# Editing a minibinder against a Copia-like domain

The target was the Retrotransposon Copia-like N-terminal domain-containing protein from Boletales.

Target sequence: MSPARDTSACQVLTGPNNFQIWKLRIISKLRREKVLRVVTGEELKPSPGKPTSSEDPEITWILKDEKAHGIIQDHISDALLMRTGDLTSSKELFDKLVSLHQTSNIASAFYSFQQLTKLSWDGT

Starting binder sequence: SEALRRLYRRVESTYREIRRMIREAKALIRREGGEESEALARYLERISVALDRPFARFVRRYRRRMQ

A model of the two together, with the target as the first chain:
């Protein structure tokens, strides 16, 4: 490969602790690679093009999806890879990673809320 | 007192943020579908119910103190 282009500082997603910054960084990287709209579902898979076309719109979309999928997989932990390995769509993979970590963040925030309300009354 | 009002704003802000996080998570889970997604949605609903009671108690205690 030619000299590698400097990539973003997106770290590997390991869990709830780095999810928010990871999400911002991975979105930025997907945008720079021009595949973000495939991941969001804003660019839908088109119908197949003509057989003699030098560029088939369906194939072009598939390549974008595969690129996005690979980028996401390169930036998640082995444990998350094993949990999500059957998701071949970049959108499905991204949405699953978000839903898993939002659930974990909610549980953590709820526990902290319970402690906050509990400690506050002990102080008064 | 000022300290108690400051605490109330913190608790209320945290409560509203958790409610917002739950709404967003449920929307994502609903789009996924499937049995695992349904289990996650039920879990989030249990948290939502469990969140409301402590907040309601806190609000009642705060109002008594501010009378």
């Amino acid at each position: 490969m030619s000299p590698a282009r400097d990539t973003s500082a997106c770290q590997v997603l390991t869990g709830p602790n780095n999810f928010q910054i990871w999400k911002l960084r991975i979105i930025s990287k997907l945008r720079r690679e021009k595949v973000l709209r495939v991941v969001t579902g804003e660019e839908l898979k088109p119908s197949p093009g003509k057989p003699t076309s030098s560029e088939d719109p369906e194939i072009t979309w598939i390549l974008k999806d595969e690129k996005a999928h690979g980028i996401i997989q390169d930036h998640i932990s082995d444990a998350l890879l094993m949990r999500t390995g059957d998701l071949t769509s970049s959108k499905e993979l991204f949405d699953k990673l978000v839903s898993l970590h939002q659930t974990s963040n909610i549980a953590s925030a709820f526990y902290s809320f319970q402690q906050l309300t509990k400690l506050s009354w002990d102080g008064t | 007192s000022e300290a108690l009002r400051r605490l109330y704003r913190r608790v209320e802000s945290t409560y509203r943020e958790i409610r917002r996080m739950i709404r967003e998570a449920k929307a994502l889970i609903r789009r996924e579908g499937g049995e695992e997604s349904e289990a996650l949605a039920r879990y989030l609903e249990r948290i939502s119910v469990a969140l409301d009671r402590p907040f309601a108690r806190f609000v009642r205690r705060y109002r008594r103190r501010m009378q």

Every structure and change in binding described here was predicted, not measured.

## The second helix and the target's aromatic residues

The first trial, p.Ile47Phe, was inferior to the starting design by the score. Ile47, on the binder's second helix, had rested against target Ile106 and Phe110. With phenylalanine, the binder could not be placed reliably, perhaps because the ring was too bulky. The start remained the parent, the best design so far.

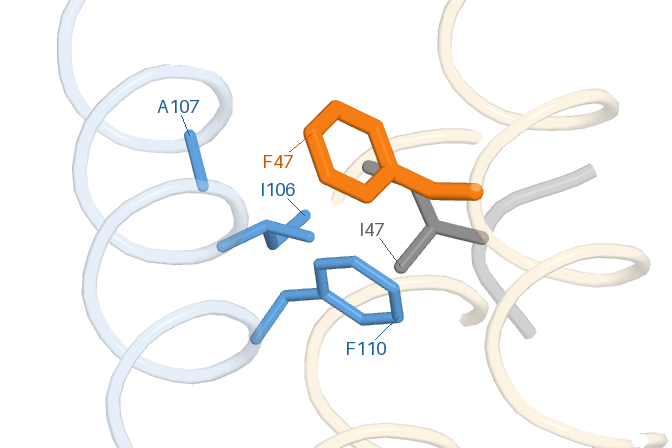
The p.Ile47Phe edit, with the old side chain gray, the new one orange, and target Ile106, Ala107 and Phe110 blue. Dashes in these pictures mark polar contacts in a single prediction; a bond that most other predictions lack is treated as absent in the text.

With p.Arg61Trp, predicted binding stayed about the same, so the parent was retained. Further along that helix, tryptophan kept arginine's contact with target Trp121 and added Thr124. Binder Phe58 and Arg65 lost Trp121, while Arg57 picked it up and Phe58 met target Ser120, suggesting an even trade.

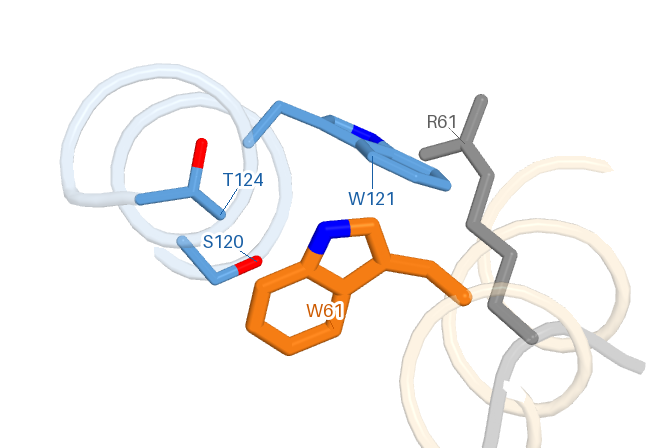
The p.Arg61Trp edit beside target Ser120, Trp121 and Thr124.

## Along the first helix and around target Ile106

The p.Met21Ser edit made little difference by the score and was not kept. On the first helix, methionine had touched target Asn105 and Ile106. Serine reached only Ile106, while binder Ile29 settled against target Ser99, so the long side chain appeared dispensable.

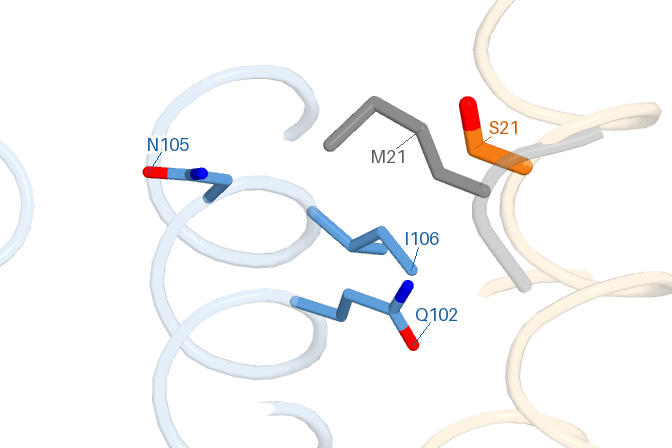
The p.Met21Ser edit with target Gln102, Asn105 and Ile106.

One residue along, p.Ile22Tyr left the design less likely to bind than the parent, by the model. Isoleucine had made a hydrophobic contact with target Ile106, whereas the variant yielded no dependable complex. A large ring with a polar tip may have fitted poorly there.

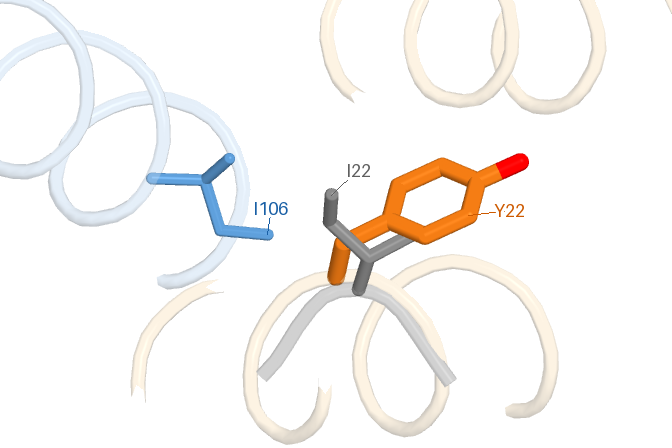
The p.Ile22Tyr variant laid onto the parent's pose, beside target Ile106.

Next, p.Arg31Trp was expected to reduce affinity. Binder Arg31, late in the first helix, lay near target Lys91, another positive charge. Removing that pairing might have relieved repulsion, yet the variant's binding position was uncertain. The contacts did not explain this result.

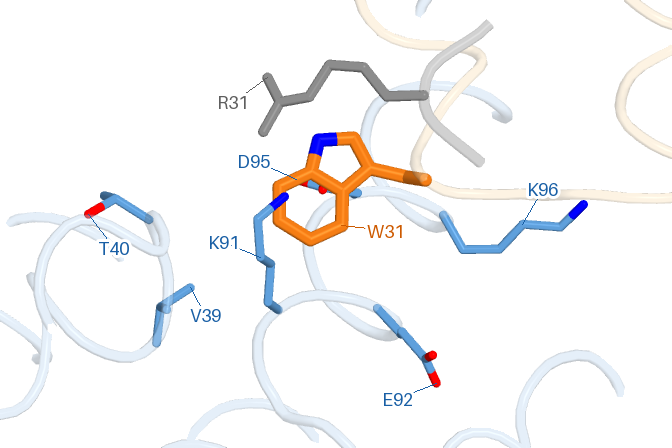
The p.Arg31Trp variant overlaid on the parent's pose, near target Lys91, Glu92, Asp95 and Lys96.

After p.Leu44Met, the modelled interface deteriorated. Leucine had reached from the second helix to target Ile106, and no convincing arrangement emerged with methionine. Both are hydrophobic, so leucine's branched, less flexible shape may have mattered.

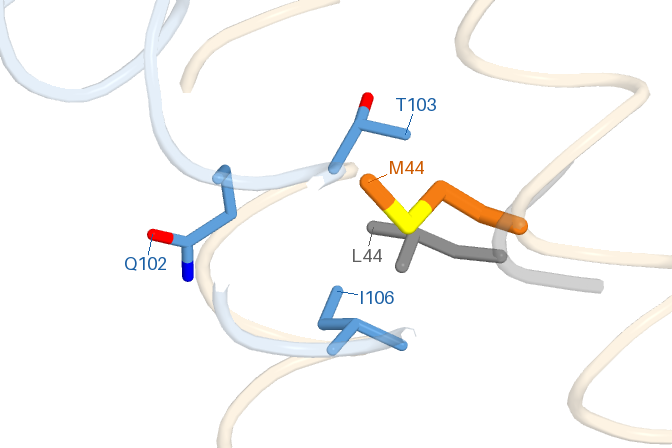
The p.Leu44Met edit with target Gln102, Thr103 and Ile106.

The p.Ile29Arg variant was inferior to the parent by the score. This first-helix isoleucine had only grazed target Ser99 and Thr103, yet arginine left the complex poorly defined. Such faint contacts offered little explanation.

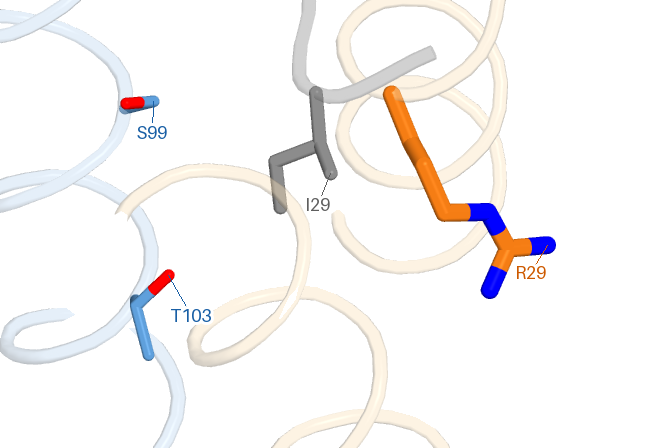
The p.Ile29Arg variant laid onto the parent's pose, with target Ser99 and Thr103.

With p.Tyr15Ile, the design was about as likely to bind, by the model, and the parent stood. Both side chains leaned from the first helix onto target Phe113, suggesting that this contact needed a hydrophobic surface but not necessarily a ring.

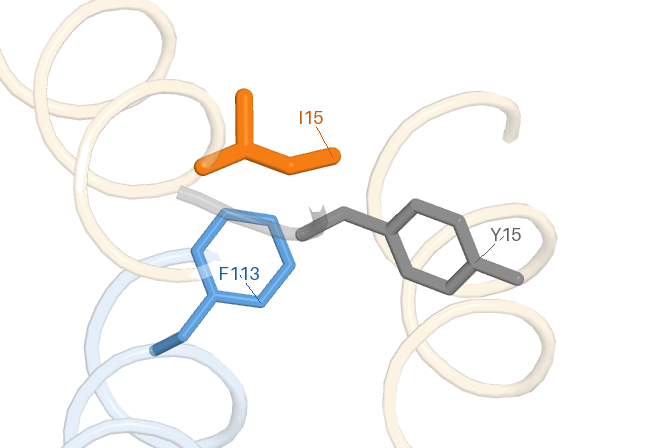
The p.Tyr15Ile edit against target Phe113.

## The middle of the interface

The p.Ala25Asn edit was expected to enhance affinity, and the variant became the parent. On the first helix, alanine had scarcely reached target Gln102 and Ile106. Asparagine lay against both and hydrogen-bonded to target Thr103, while binder Tyr43 and Ile47 gained contact with target Ala107. Its amide probably suited this partly polar patch by filling space and supplying a bonding partner.

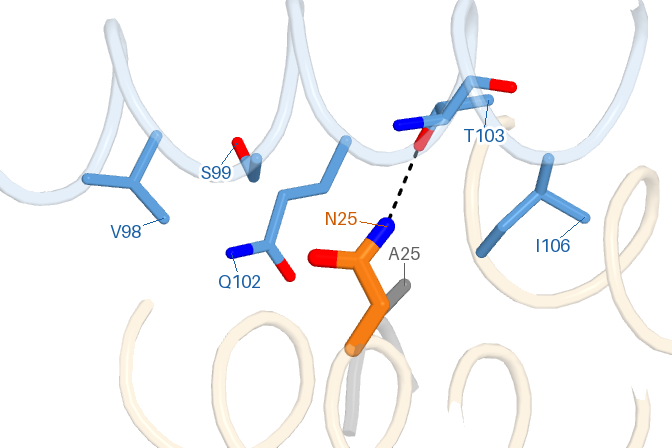
The p.Ala25Asn edit among target Ser99, Gln102, Thr103 and Ile106.

On that new parent, p.Leu40Trp made the modelled interface deteriorate sharply. Binder Leu40, on the second helix, had sat against target Thr103. The variant had no trustworthy placement, plausibly because tryptophan's double ring could not fit where the proteins met closely.

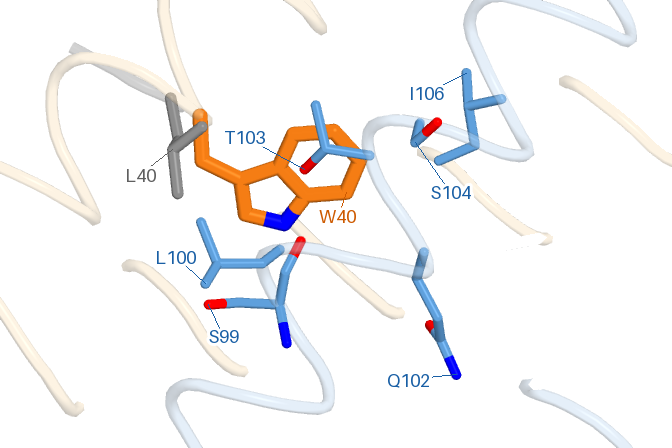
The p.Leu40Trp variant overlaid on the parent's pose, near target Ser99, Leu100 and Thr103.

The p.Ile18Val variant was far less likely to bind, by the model. Isoleucine had spanned target Ala109 and Phe113 from the first helix, and with valine the binding geometry became uncertain. Valine is just one carbon smaller, so this hydrophobic contact seemed to demand isoleucine's full reach.

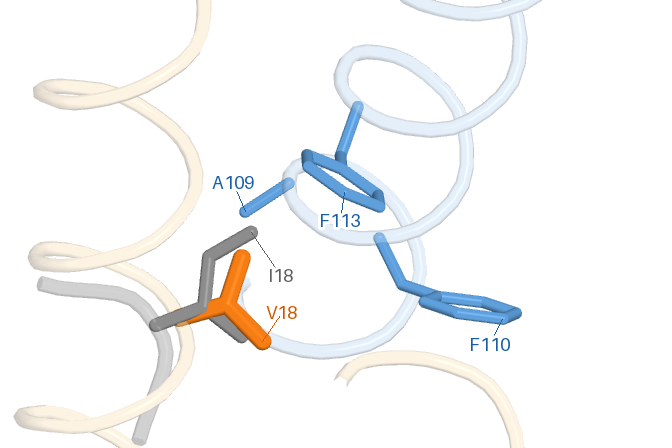
The p.Ile18Val edit with target Ala109, Phe110 and Phe113.

Then came p.Leu44Gly, which was inferior by the score. Leucine had touched target Thr103 and Ile106, but glycine held no consistent contact. Although binder Tyr43 picked up Ile106, binder Asn25 lost both that contact and its hydrogen bond to Thr103, and binder Glu32 lost its bond to target Ser99. Together with the methionine result, this suggested that leucine's shape supported the surrounding interface.

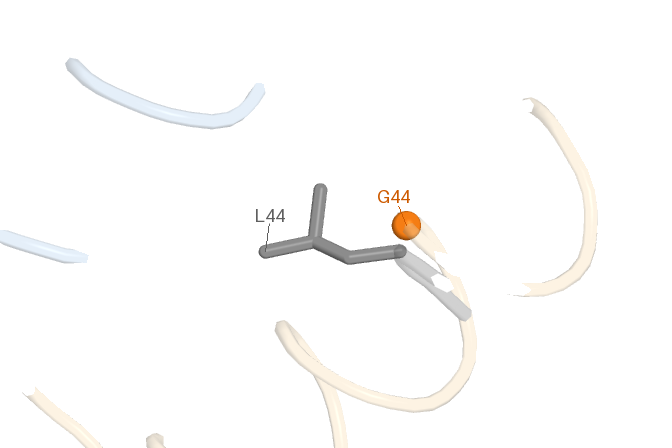
The p.Leu44Gly edit, with the old binder laid onto the new pose and no target residue close enough to draw.

The p.Asn25Ser edit was expected to reduce affinity, so asparagine stayed. Serine hydrogen-bonded to target Gln102 but gave up the bond to Thr103 and the packing against Gln102 and Ile106. Binder Tyr43 also lost target Ala107. Polarity alone was apparently not enough without asparagine's length.

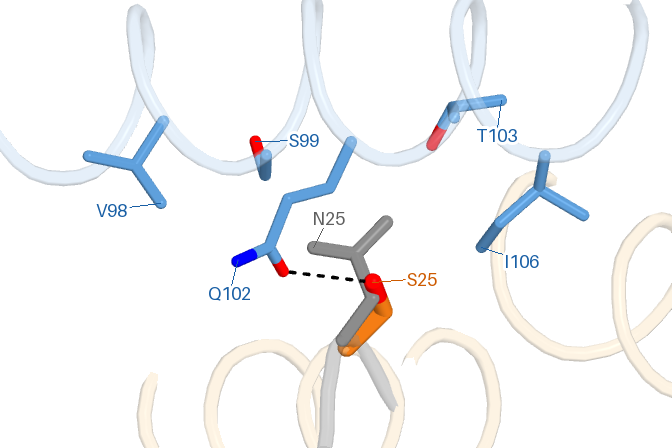
The p.Asn25Ser edit among target Ser99, Gln102, Thr103 and Ile106.

## The two ends of the interface

With p.Pro54Thr, the modelled interface improved, and the edit was carried forward. In the parent, proline only brushed target Phe113, Gln114 and Thr117. Threonine nestled against Phe113 and Thr117, and binder Arg10 gained contact with target Leu116. Proline cannot donate a backbone hydrogen bond, so replacing it may also have steadied the second helix.

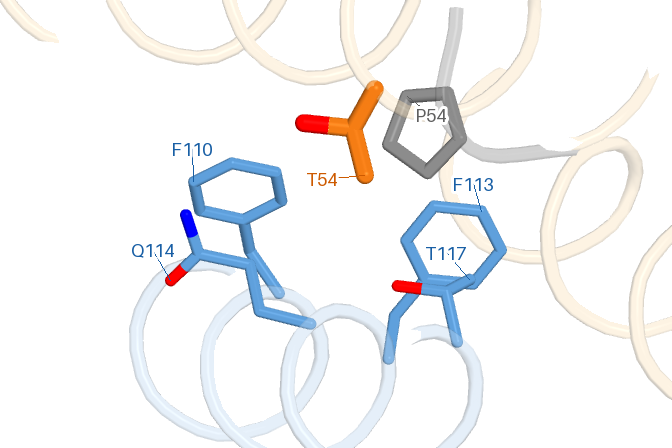
The p.Pro54Thr edit with target Phe110, Phe113, Gln114 and Thr117.

The p.Glu32Leu variant was superior by the score and became the parent. Near the end of the first helix, glutamate had touched target Lys96 and hydrogen-bonded to Ser99. Leucine gave up that bond and lay against target Glu92, Asp95 and Lys96. It may have helped by covering their side-chain carbons and removing a negative charge near acidic residues.

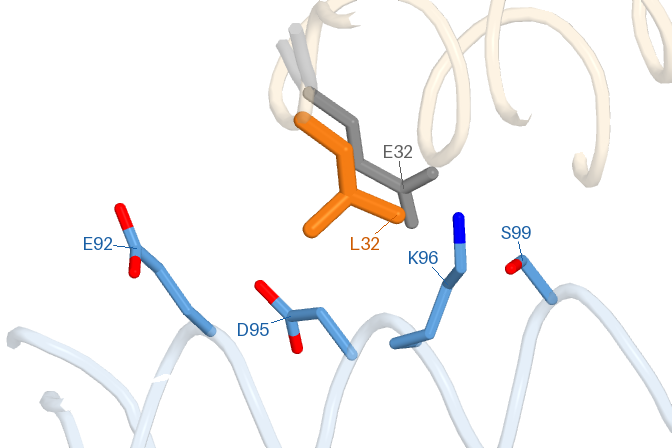
The p.Glu32Leu edit beside target Glu92, Asp95, Lys96 and Ser99.

The p.Arg65Ile edit left expected affinity essentially unchanged and was not adopted. At the end of the second helix, isoleucine made fuller contact with target Trp121, which arginine had only skimmed. Packing at this outlying loop seemed to add little.

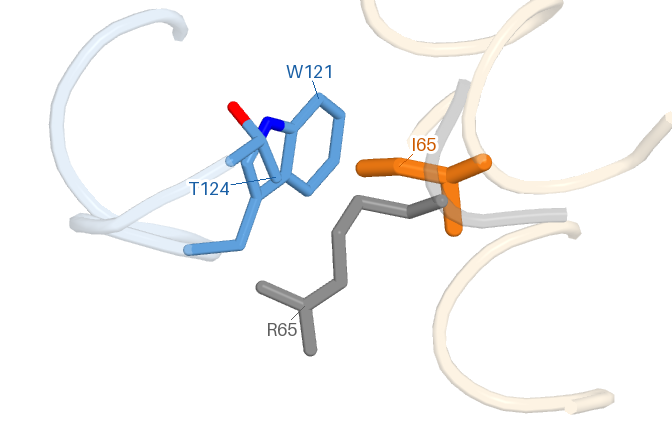
The p.Arg65Ile edit with target Trp121 and Thr124.

## The interface as a whole

The best design carried p.Ala25Asn/p.Glu32Leu/p.Pro54Thr and was far superior to the start by the score.

Final binder sequence: SEALRRLYRRVESTYREIRRMIRENKALIRRLGGEESEALARYLERISVALDRTFARFVRRYRRRMQ

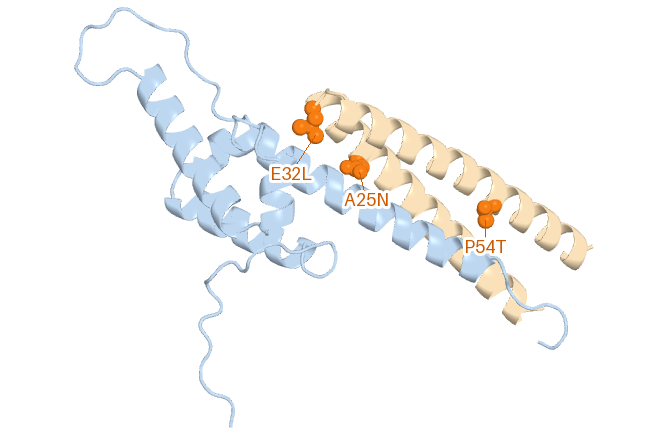
The final complex, with the target pale blue, the binder pale orange, and the side chains changed by p.Ala25Asn/p.Glu32Leu/p.Pro54Thr as orange spheres.

The predictions favored a closely fitted hydrophobic face against target Thr103, Ile106, Ala109, Phe110 and Phe113. Binder Ile18, Ile22, Leu40, Leu44 and Ile47 appeared to carry that face, each preferring its branched aliphatic side chain to the alternatives tried.

Around it, the model preferred asparagine at binder position 25, where it could both pack and hydrogen-bond, leucine at 32 against the target's charged patch, and threonine over proline at 54. Positions 15, 21, 61 and 65 tolerated their edits, and reworking the contacts at target Trp121 brought no clear predicted gain.

The predictions argued against tryptophan at binder position 31, arginine at 29 and a shorter side chain at 25. Within the hydrophobic face, they favored avoiding aromatic bulk at 22, 40 and 47, methionine or glycine at 44, and even a small trim at 18.